# Design review: a nanobody against a Pelagibacterales Rieske protein

The target is a Rieske domain-containing protein from a Pelagibacterales bacterium, and the sequence shown may be just one domain of it.

Target sequence: MVNSNSNIYKGYNQAKPVGYDKEISHTNFGTPGGEYLRRYWHPVALTSEVSTTPLQIKILGEDLVIFKTTKNKIGLVHKNCPHRRASLVYGKCETNGIRCCYHGWLFSPDGEILETPGEDPDSKQAEQVRKKFKLGAYPIKEFNGIVFAYMGPPEKIPHFLIMMRMKFQIL

Starting nanobody (VHH): QVQLVESGGGLVRTGGSLRLSCAASGSLSSLTMFKWYRQAPGLQREWIATIWTPFVMRYASSVEGRFTGSRENEETVYLYLNNLEPEDTAVYYCEVIDLGRRESYWGQGTQVTVSS

In silico complex, binder last:
């Protein structure tokens, strides 16, 4: 199962360094502090705060969007749609994912491209679009009304319940 | 009993910067979240930032890019106010939500005044 996580959750491998900001530079992607901190599950929202209205959130220097589908699946994805960099904060949460407001691309909570309007999904063009454009996504766990995220290497996800007991003592 | 004290407010010119501090006294659980709010005269209190851990932050669109939160430790958070404008004039409040104890605490606020 470890390898399947790395095939799905592309957020860590697609993360880009943010621009310089001395107030957050020691935890940005690629810094020693950022790499250490990414190896843990972190609380990022209350479950009650996450709805079909996308929310912008900054985690470890990354600008992200957290959202809930109409089937109550929670996703944490990079803020900018990879097509034209429109913000997914303005996207529409649907049954299977979040739809970008600009050209209507639909992304799953796992960051997969589900629809690219105007393309035949079985065409060579649609296949090349899926290869060229990727939306980074991060694993999510809900526990006791709190949404947790893991932003480290997907093959190294710590066991969630063990970490909750050891770090937060909430089991 | 937990008490929060905000500090760092004051008078600053347009384009200036301030650092607000919020410090908790007393014992908090290991699962807490801090929020910053502001209230301008005659307006409703407005949420402006949420600080979970030193690296998990959320901002209102009105301050995104200009304000930055940070968390120094379990009891202390900051809010860096940059490129201030007269409409940022308000009393700034800090709240800590202690999820382990199911309680929240508020500070008394610190005044920020931005002059032309």
């Amino acid at each position: 199962m470890v390898n399947s996580n790395s095939n799905i959750y592309k957020g860590y491998n697609q993360a880009k360094p943010v621009g310089y900001d001395k107030e957050i530079s020691h935890t940005n992607f690629g810094t020693p502090g950022g790499e250490y901190l990414r190896r843990y599950w972190h609380p990022v929202a209350l479950t009650s705060e996450v709805s079909t209205t996308p929310l912008q959130i900054k985690i470890l220097g990354e600008d992200l969007v957290i959202f809930k589908t109409t089937k109550n699946k929670i996703g944490l994805v990079h803020k900018n749609c990879p097509h034209r960099r429109a913000s997914l904060v303005y996207g529409k949460c649907e049954t299977n994912g979040i739809r970008c407001c600009y050209h209507g691309w639909l992304f799953s909570p796992d960051g997969e491209i589900l629809e690219t309007p105007g393309e035949d999904p079985d065409s060579k063009q649609a296949e090349q679009v899926r290869k060229k454009f990727k939306l980074g996504a991060y694993p999510i766990k809900e526990f006791n009304g709190i949404v947790f995220a893991y932003m480290g290497p997907p093959e190294k996800i710590p066991h969630f319940l063990i970490m909750m007991r050891m770090k937060f003592q909430i089991l | 009993q937990v008490q929060l004290v905000e500090s760092g407010g004051g008078l600053v010119r347009t384009g200036g910067s301030l650092r607000l501090s919020c410090a908790a006294s007393g014992s908090l659980s290991s699962l807490t979240m801090f929020k910053w709010y502001r209230q301008a005269p005659g307006l409703q209190r407005e949420w402006i930032a949420t600080i979970w851990t030193p690296f998990v932050m959320r901002y209102a669109s009105s301050v995104e890019g200009r304000f930055t939160g940070s968390r120094e430790n379990e009891e202390t958070v900051y809010l860096y106010l940059n490129n201030l404008e007269p409409e940022d004039t308000a009393v700034y409040y800090c709240e800590v939500i202690d999820l382990g104890r199911r309680e929240s605490y508020w500070g008394q606020g610190t005044q920020v005044t931005v002059s032309s």

Numbering is sequential along each chain and follows no antibody scheme. All structures and binding outcomes here are computed predictions, with nothing measured.

The site lies mostly on strands. Target Pro43, Val44, Ala45, Leu46 and Ile146 form a nonpolar patch near the acidic Glu49, while target Leu55 through Leu60 offer more nonpolar side chains and backbone hydrogen bonds. The starting binder spans both regions with CDR2, helped at the patch by CDR1 and CDR3.

## 1. Leu99 to Val

The Leu99 to Val variant is predicted to be a stronger binder than the starting design, and it becomes the current lead. This CDR3 position touches target Leu46 and Ile146 with either side chain, while binder Leu31 loses target Pro43. The compact valine may fit the patch more easily, though the contacts do not explain the gain.

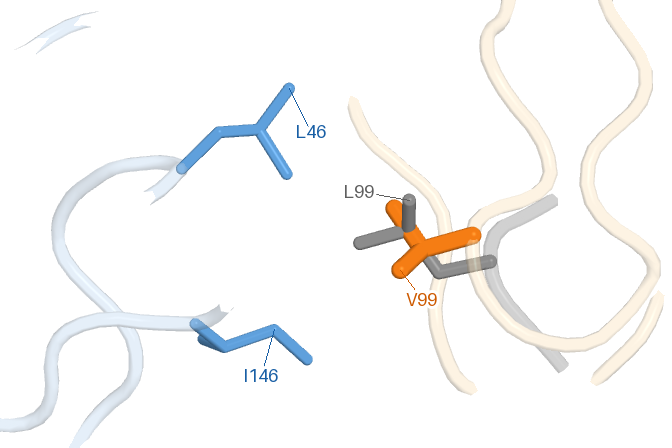
Leu99 to Val beside target Leu46 and Ile146, with the old side chain gray, the new one orange and target residues blue. These views use one predicted model apiece and draw its polar contacts as dashes; the discussion ignores those that don't recur across predictions.

## 2. Leu31 to Phe

What Leu31 to Phe produces is weaker predicted binding, so leucine stays. In CDR1, leucine rests against target Ile146 and Phe168, and phenylalanine keeps both while adding target Phe148. The extra contact brings no benefit, perhaps because the rigid ring is harder to accommodate.

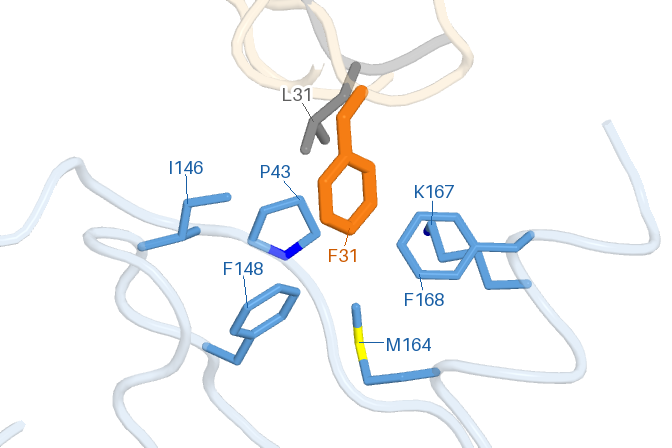
Leu31 to Phe near target Ile146, Phe148 and Phe168.

## 3. Phe55 to Leu

Taken alone, Phe55 to Leu is expected to leave the binder less tightly bound than the current lead. The CDR2 phenylalanine lies against target Leu37, His42 and Leu60, and its backbone hydrogen-bonds to that of Leu60. The leucine design cannot be placed reliably, but its outcome suggests that nonpolar character alone is insufficient here.

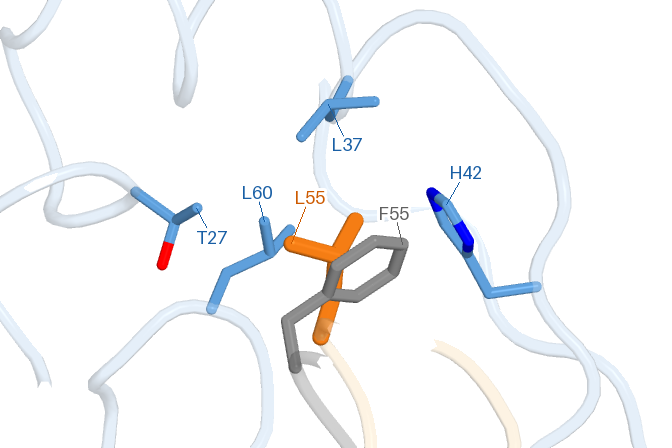
Phe55 to Leu near target Leu37, His42 and Leu60.

## 4. Met33 to Arg

The Met33 to Arg variant is predicted to show far weaker binding than the current lead. The CDR1 methionine touches target Leu46, while the arginine design has no dependable geometry. Although target Glu49 is nearby, placing a charge against a nonpolar surface is plausibly costly.

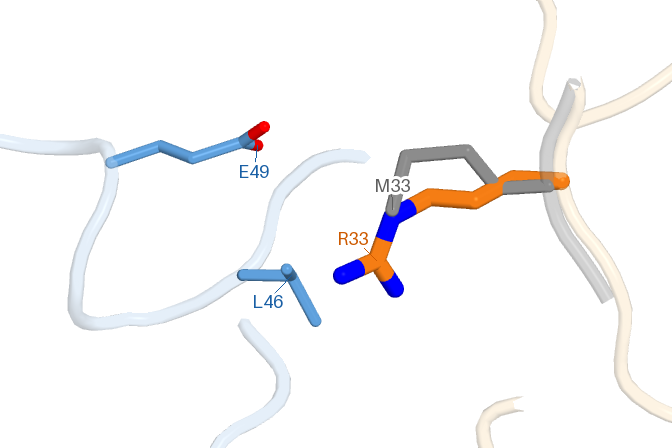
Met33 to Arg, laid onto the earlier design's pose, with target Leu46 and Glu49.

## 5. Met57 to Leu

With Met57 to Leu, modeled binding holds about steady, and the current lead keeps methionine. This CDR2 residue forms a backbone hydrogen bond with the backbone of target Lys58. Leucine preserves that bond, which is consistent with the similar outcome.

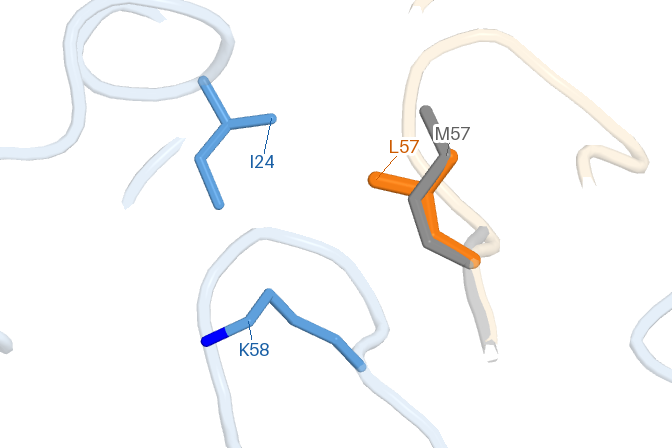
Met57 to Leu near target Ile24 and Lys58.

## 6. Arg58 to Asn

Following Arg58 to Asn, the nanobody is predicted to bind more weakly, so arginine stays. In CDR2, arginine lies along target Leu55, Gln56 and Ile57, whereas asparagine reaches only Ile57. Binder Trp52 also gains target Ile146, and binder Val99 loses target Leu46. With changes spread across the interface, the cause is unclear.

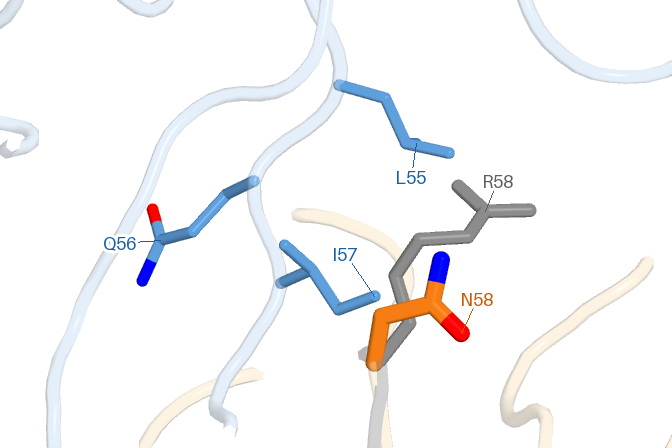
Arg58 to Asn beside target Leu55, Gln56 and Ile57.

## 7. Trp52 to Phe

The Trp52 to Phe variant is computed to be a far stronger binder, and it becomes the current lead, retaining Val99. The CDR2 tryptophan covers target Pro43, Val44, Ala45 and Leu46. Phenylalanine keeps all but Leu46, and binder Met33 now touches target Glu49. The smaller ring may let the surrounding loops settle better onto the patch.

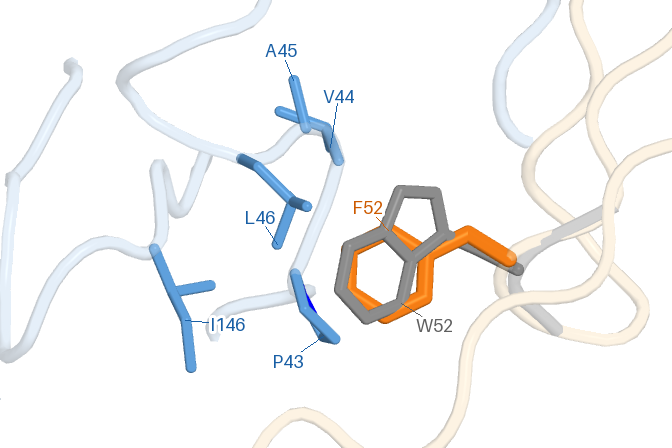
Trp52 to Phe beside target Pro43, Val44, Ala45 and Leu46.

## 8. Phe52 to Tyr

What Phe52 to Tyr produces is much weaker predicted binding than the current lead's. Phenylalanine sits on target Pro43, Val44 and Ala45, but where tyrosine would sit is uncertain. The only chemical difference is a hydroxyl, which may find neither room nor a hydrogen-bond partner.

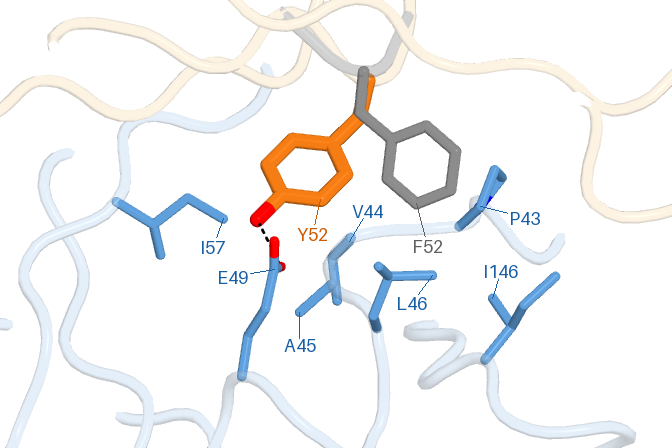
Phe52 to Tyr near target Pro43, Val44 and Ala45.

## 9. Phe52 to Arg

On its own, Phe52 to Arg is expected to make binding far less tight, so phenylalanine stays. No trustworthy arrangement emerges for this design. A flexible, charged side chain is probably a poor substitute for a ring against nonpolar target Pro43, Val44 and Ala45.

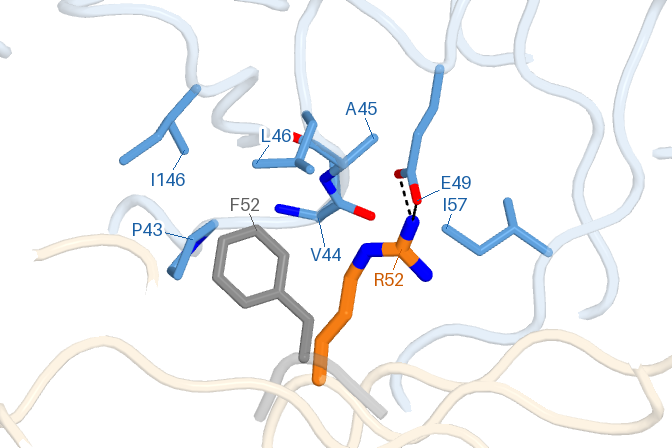
Phe52 to Arg near target Pro43, Val44, Ala45 and Glu49.

## 10. Phe55 to Glu

The Phe55 to Glu variant is expected to show far weaker binding than the current lead. There, the ring touches target Thr27, Leu37 and Leu60. Glutamate's contacts are unresolved, but a carboxylate among these leucines would likely shed water with little compensation.

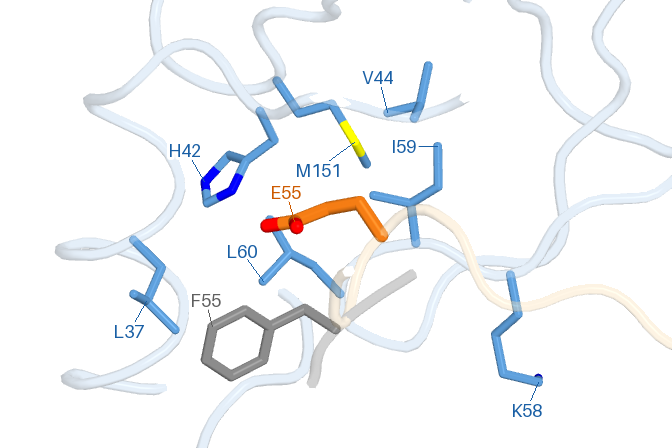
Phe55 to Glu, laid onto the earlier design's pose, with target Leu37, His42 and Leu60.

## 11. Met57 to Phe

With Met57 to Phe, modeled binding rises, and the replacement joins Phe52 and Val99 in the current lead. The backbone hydrogen bond to target Lys58 persists and no new contact appears, so the contacts leave this gain unexplained.

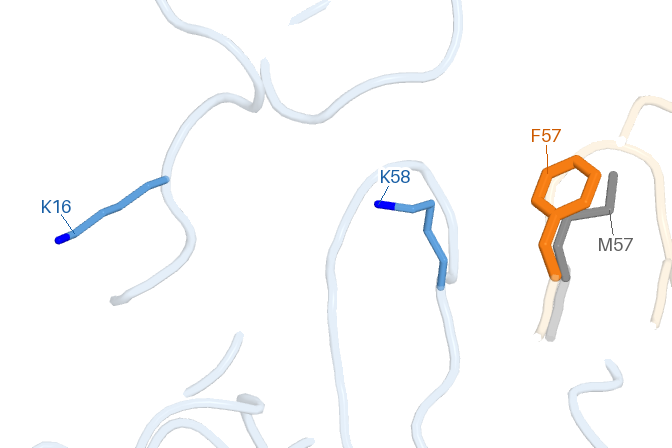
Met57 to Phe near target Lys16 and Lys58.

## 12. Phe55 to Arg

Following Phe55 to Arg, the nanobody is predicted to bind far more weakly than the current lead. Phenylalanine contacts target Leu37 and Leu60, while the arginine design cannot be positioned with confidence. Both charges fare poorly here, suggesting that the loss of the nonpolar ring matters more than the sign of the charge.

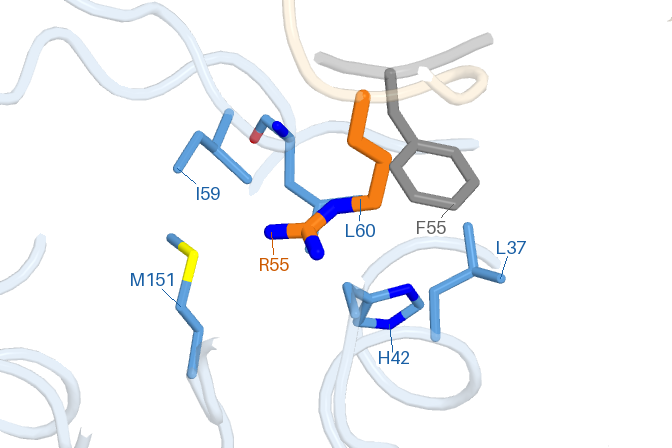
Phe55 to Arg, laid onto the earlier design's pose, with target Leu37, His42 and Leu60.

## 13. Arg58 to Leu

The Arg58 to Leu variant is predicted to be a far weaker binder than the current lead. In that lead, arginine forms a salt bridge with target Glu49 and touches target Ile57. Leucine keeps only the latter contact.

The wider interface also changes. Binder Trp47 and Phe57 gain packing against target Leu55 and Lys58 respectively, and binder Tyr59 gains a backbone hydrogen bond to target Gln56. Meanwhile, binder Leu31 leaves target Ile146, binder Met33 leaves target Glu49, and binder Glu64 loses its hydrogen bond to target Gln56. This rearrangement may contribute to the loss.

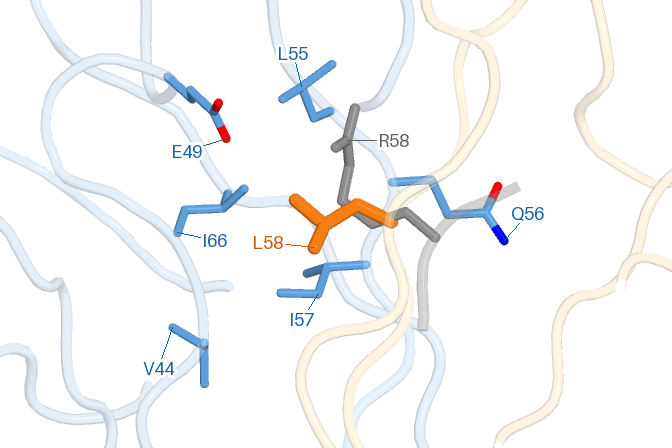
Arg58 to Leu near target Glu49, Leu55, Gln56 and Ile57.

## 14. Val56 to Ile

What Val56 to Ile produces is far weaker computed binding, so valine stays. This CDR2 valine nestles among target Val44, Ile57 and Ile59. The isoleucine design has no reliable placement, but the outcome suggests a space too snug for an extra carbon.

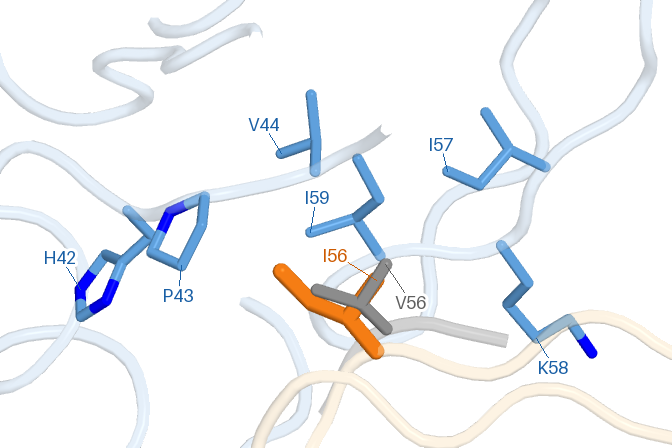
Val56 to Ile near target Val44, Ile57 and Ile59.

## 15. Arg58 to Ser

Taken alone, the Arg58 to Ser variant is predicted to bind about as tightly as the current lead, which keeps arginine. Serine still touches target Ile57 but gives up the salt bridge to target Glu49, with no changes elsewhere. The bridge therefore appears dispensable, and its loss alone cannot explain the leucine result.

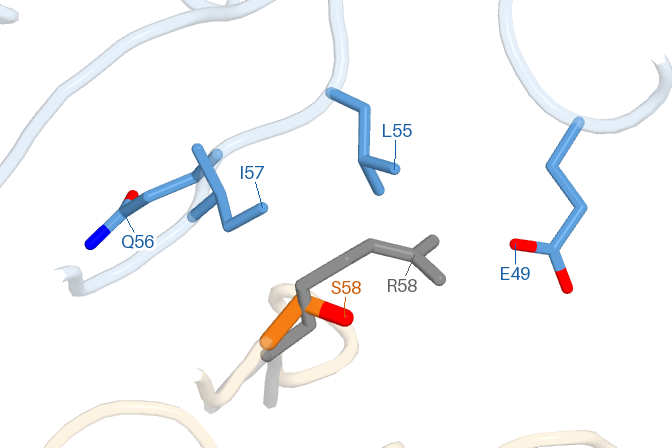
Arg58 to Ser near target Glu49 and Ile57.

## 16. Arg58 to Val

The Arg58 to Val variant is expected to show much weaker binding than the current lead. Valine keeps target Ile57, adds target Leu55 and lacks the salt bridge. As with leucine, binder Met33 loses target Glu49, hinting that a branched nonpolar residue here disturbs the neighboring fit.

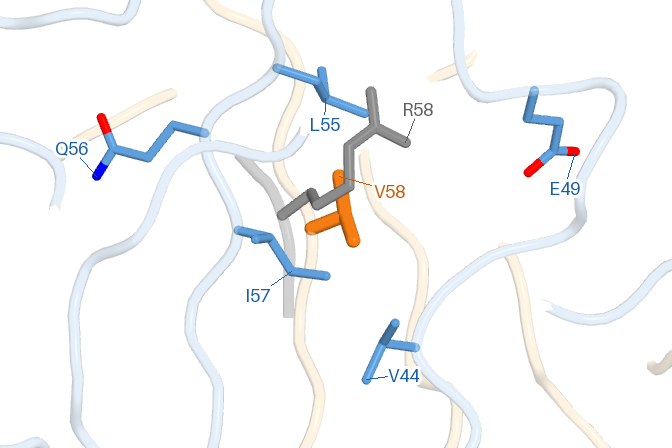
Arg58 to Val near target Glu49, Leu55 and Ile57.

## 17. Phe57 to Trp

With Phe57 to Trp, modeled binding drops sharply, so phenylalanine stays. The backbone hydrogen bond to target Lys58 survives. The larger ring may be too bulky, though the contacts reveal no cause.

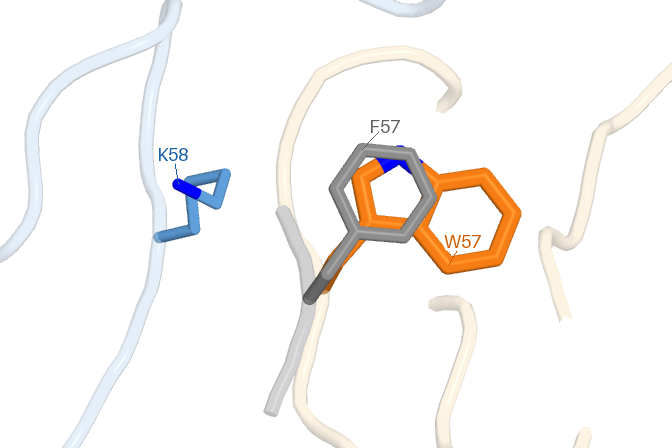
Phe57 to Trp beside target Lys58.

## The final design

The best design overall combines Trp52 to Phe, Met57 to Phe and Leu99 to Val. It is predicted to bind far more strongly than the starting nanobody, and its interface is modeled with confidence.

Final sequence: QVQLVESGGGLVRTGGSLRLSCAASGSLSSLTMFKWYRQAPGLQREWIATIFTPFVFRYASSVEGRFTGSRENEETVYLYLNNLEPEDTAVYYCEVIDVGRRESYWGQGTQVTVSS

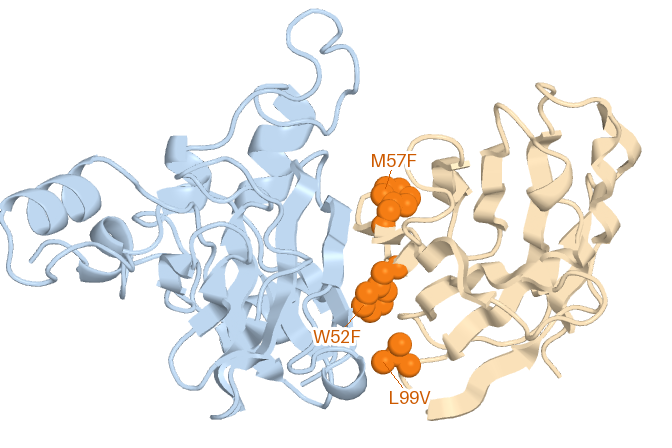
The final complex, with the target pale blue, the binder pale orange and side chains that differ from the start as orange spheres.

## What this target wants from a binder

The predictions favor a closely fitted, largely nonpolar CDR2, with backbone hydrogen bonds to target Lys58 and Leu60. Its core is binder Phe52 on target Pro43 through Ala45, binder Phe55 against target Leu37 and Leu60, and binder Val56 among target Val44, Ile57 and Ile59.

Around that core, they favor binder Leu31, Met33, Phe57 and Val99, with arginine or serine at position 58. The salt bridge from binder Lys35 to target Glu49 appears in both the starting and final designs, but its importance is untested.

They disfavor arginine at binder positions 33, 52 and 55, glutamate or leucine at 55, and asparagine, leucine or valine at 58. Added bulk also calls for caution: phenylalanine at 31, tyrosine or tryptophan at 52, isoleucine at 56 and tryptophan at 57 all give weaker predicted binding than the smaller residues retained there.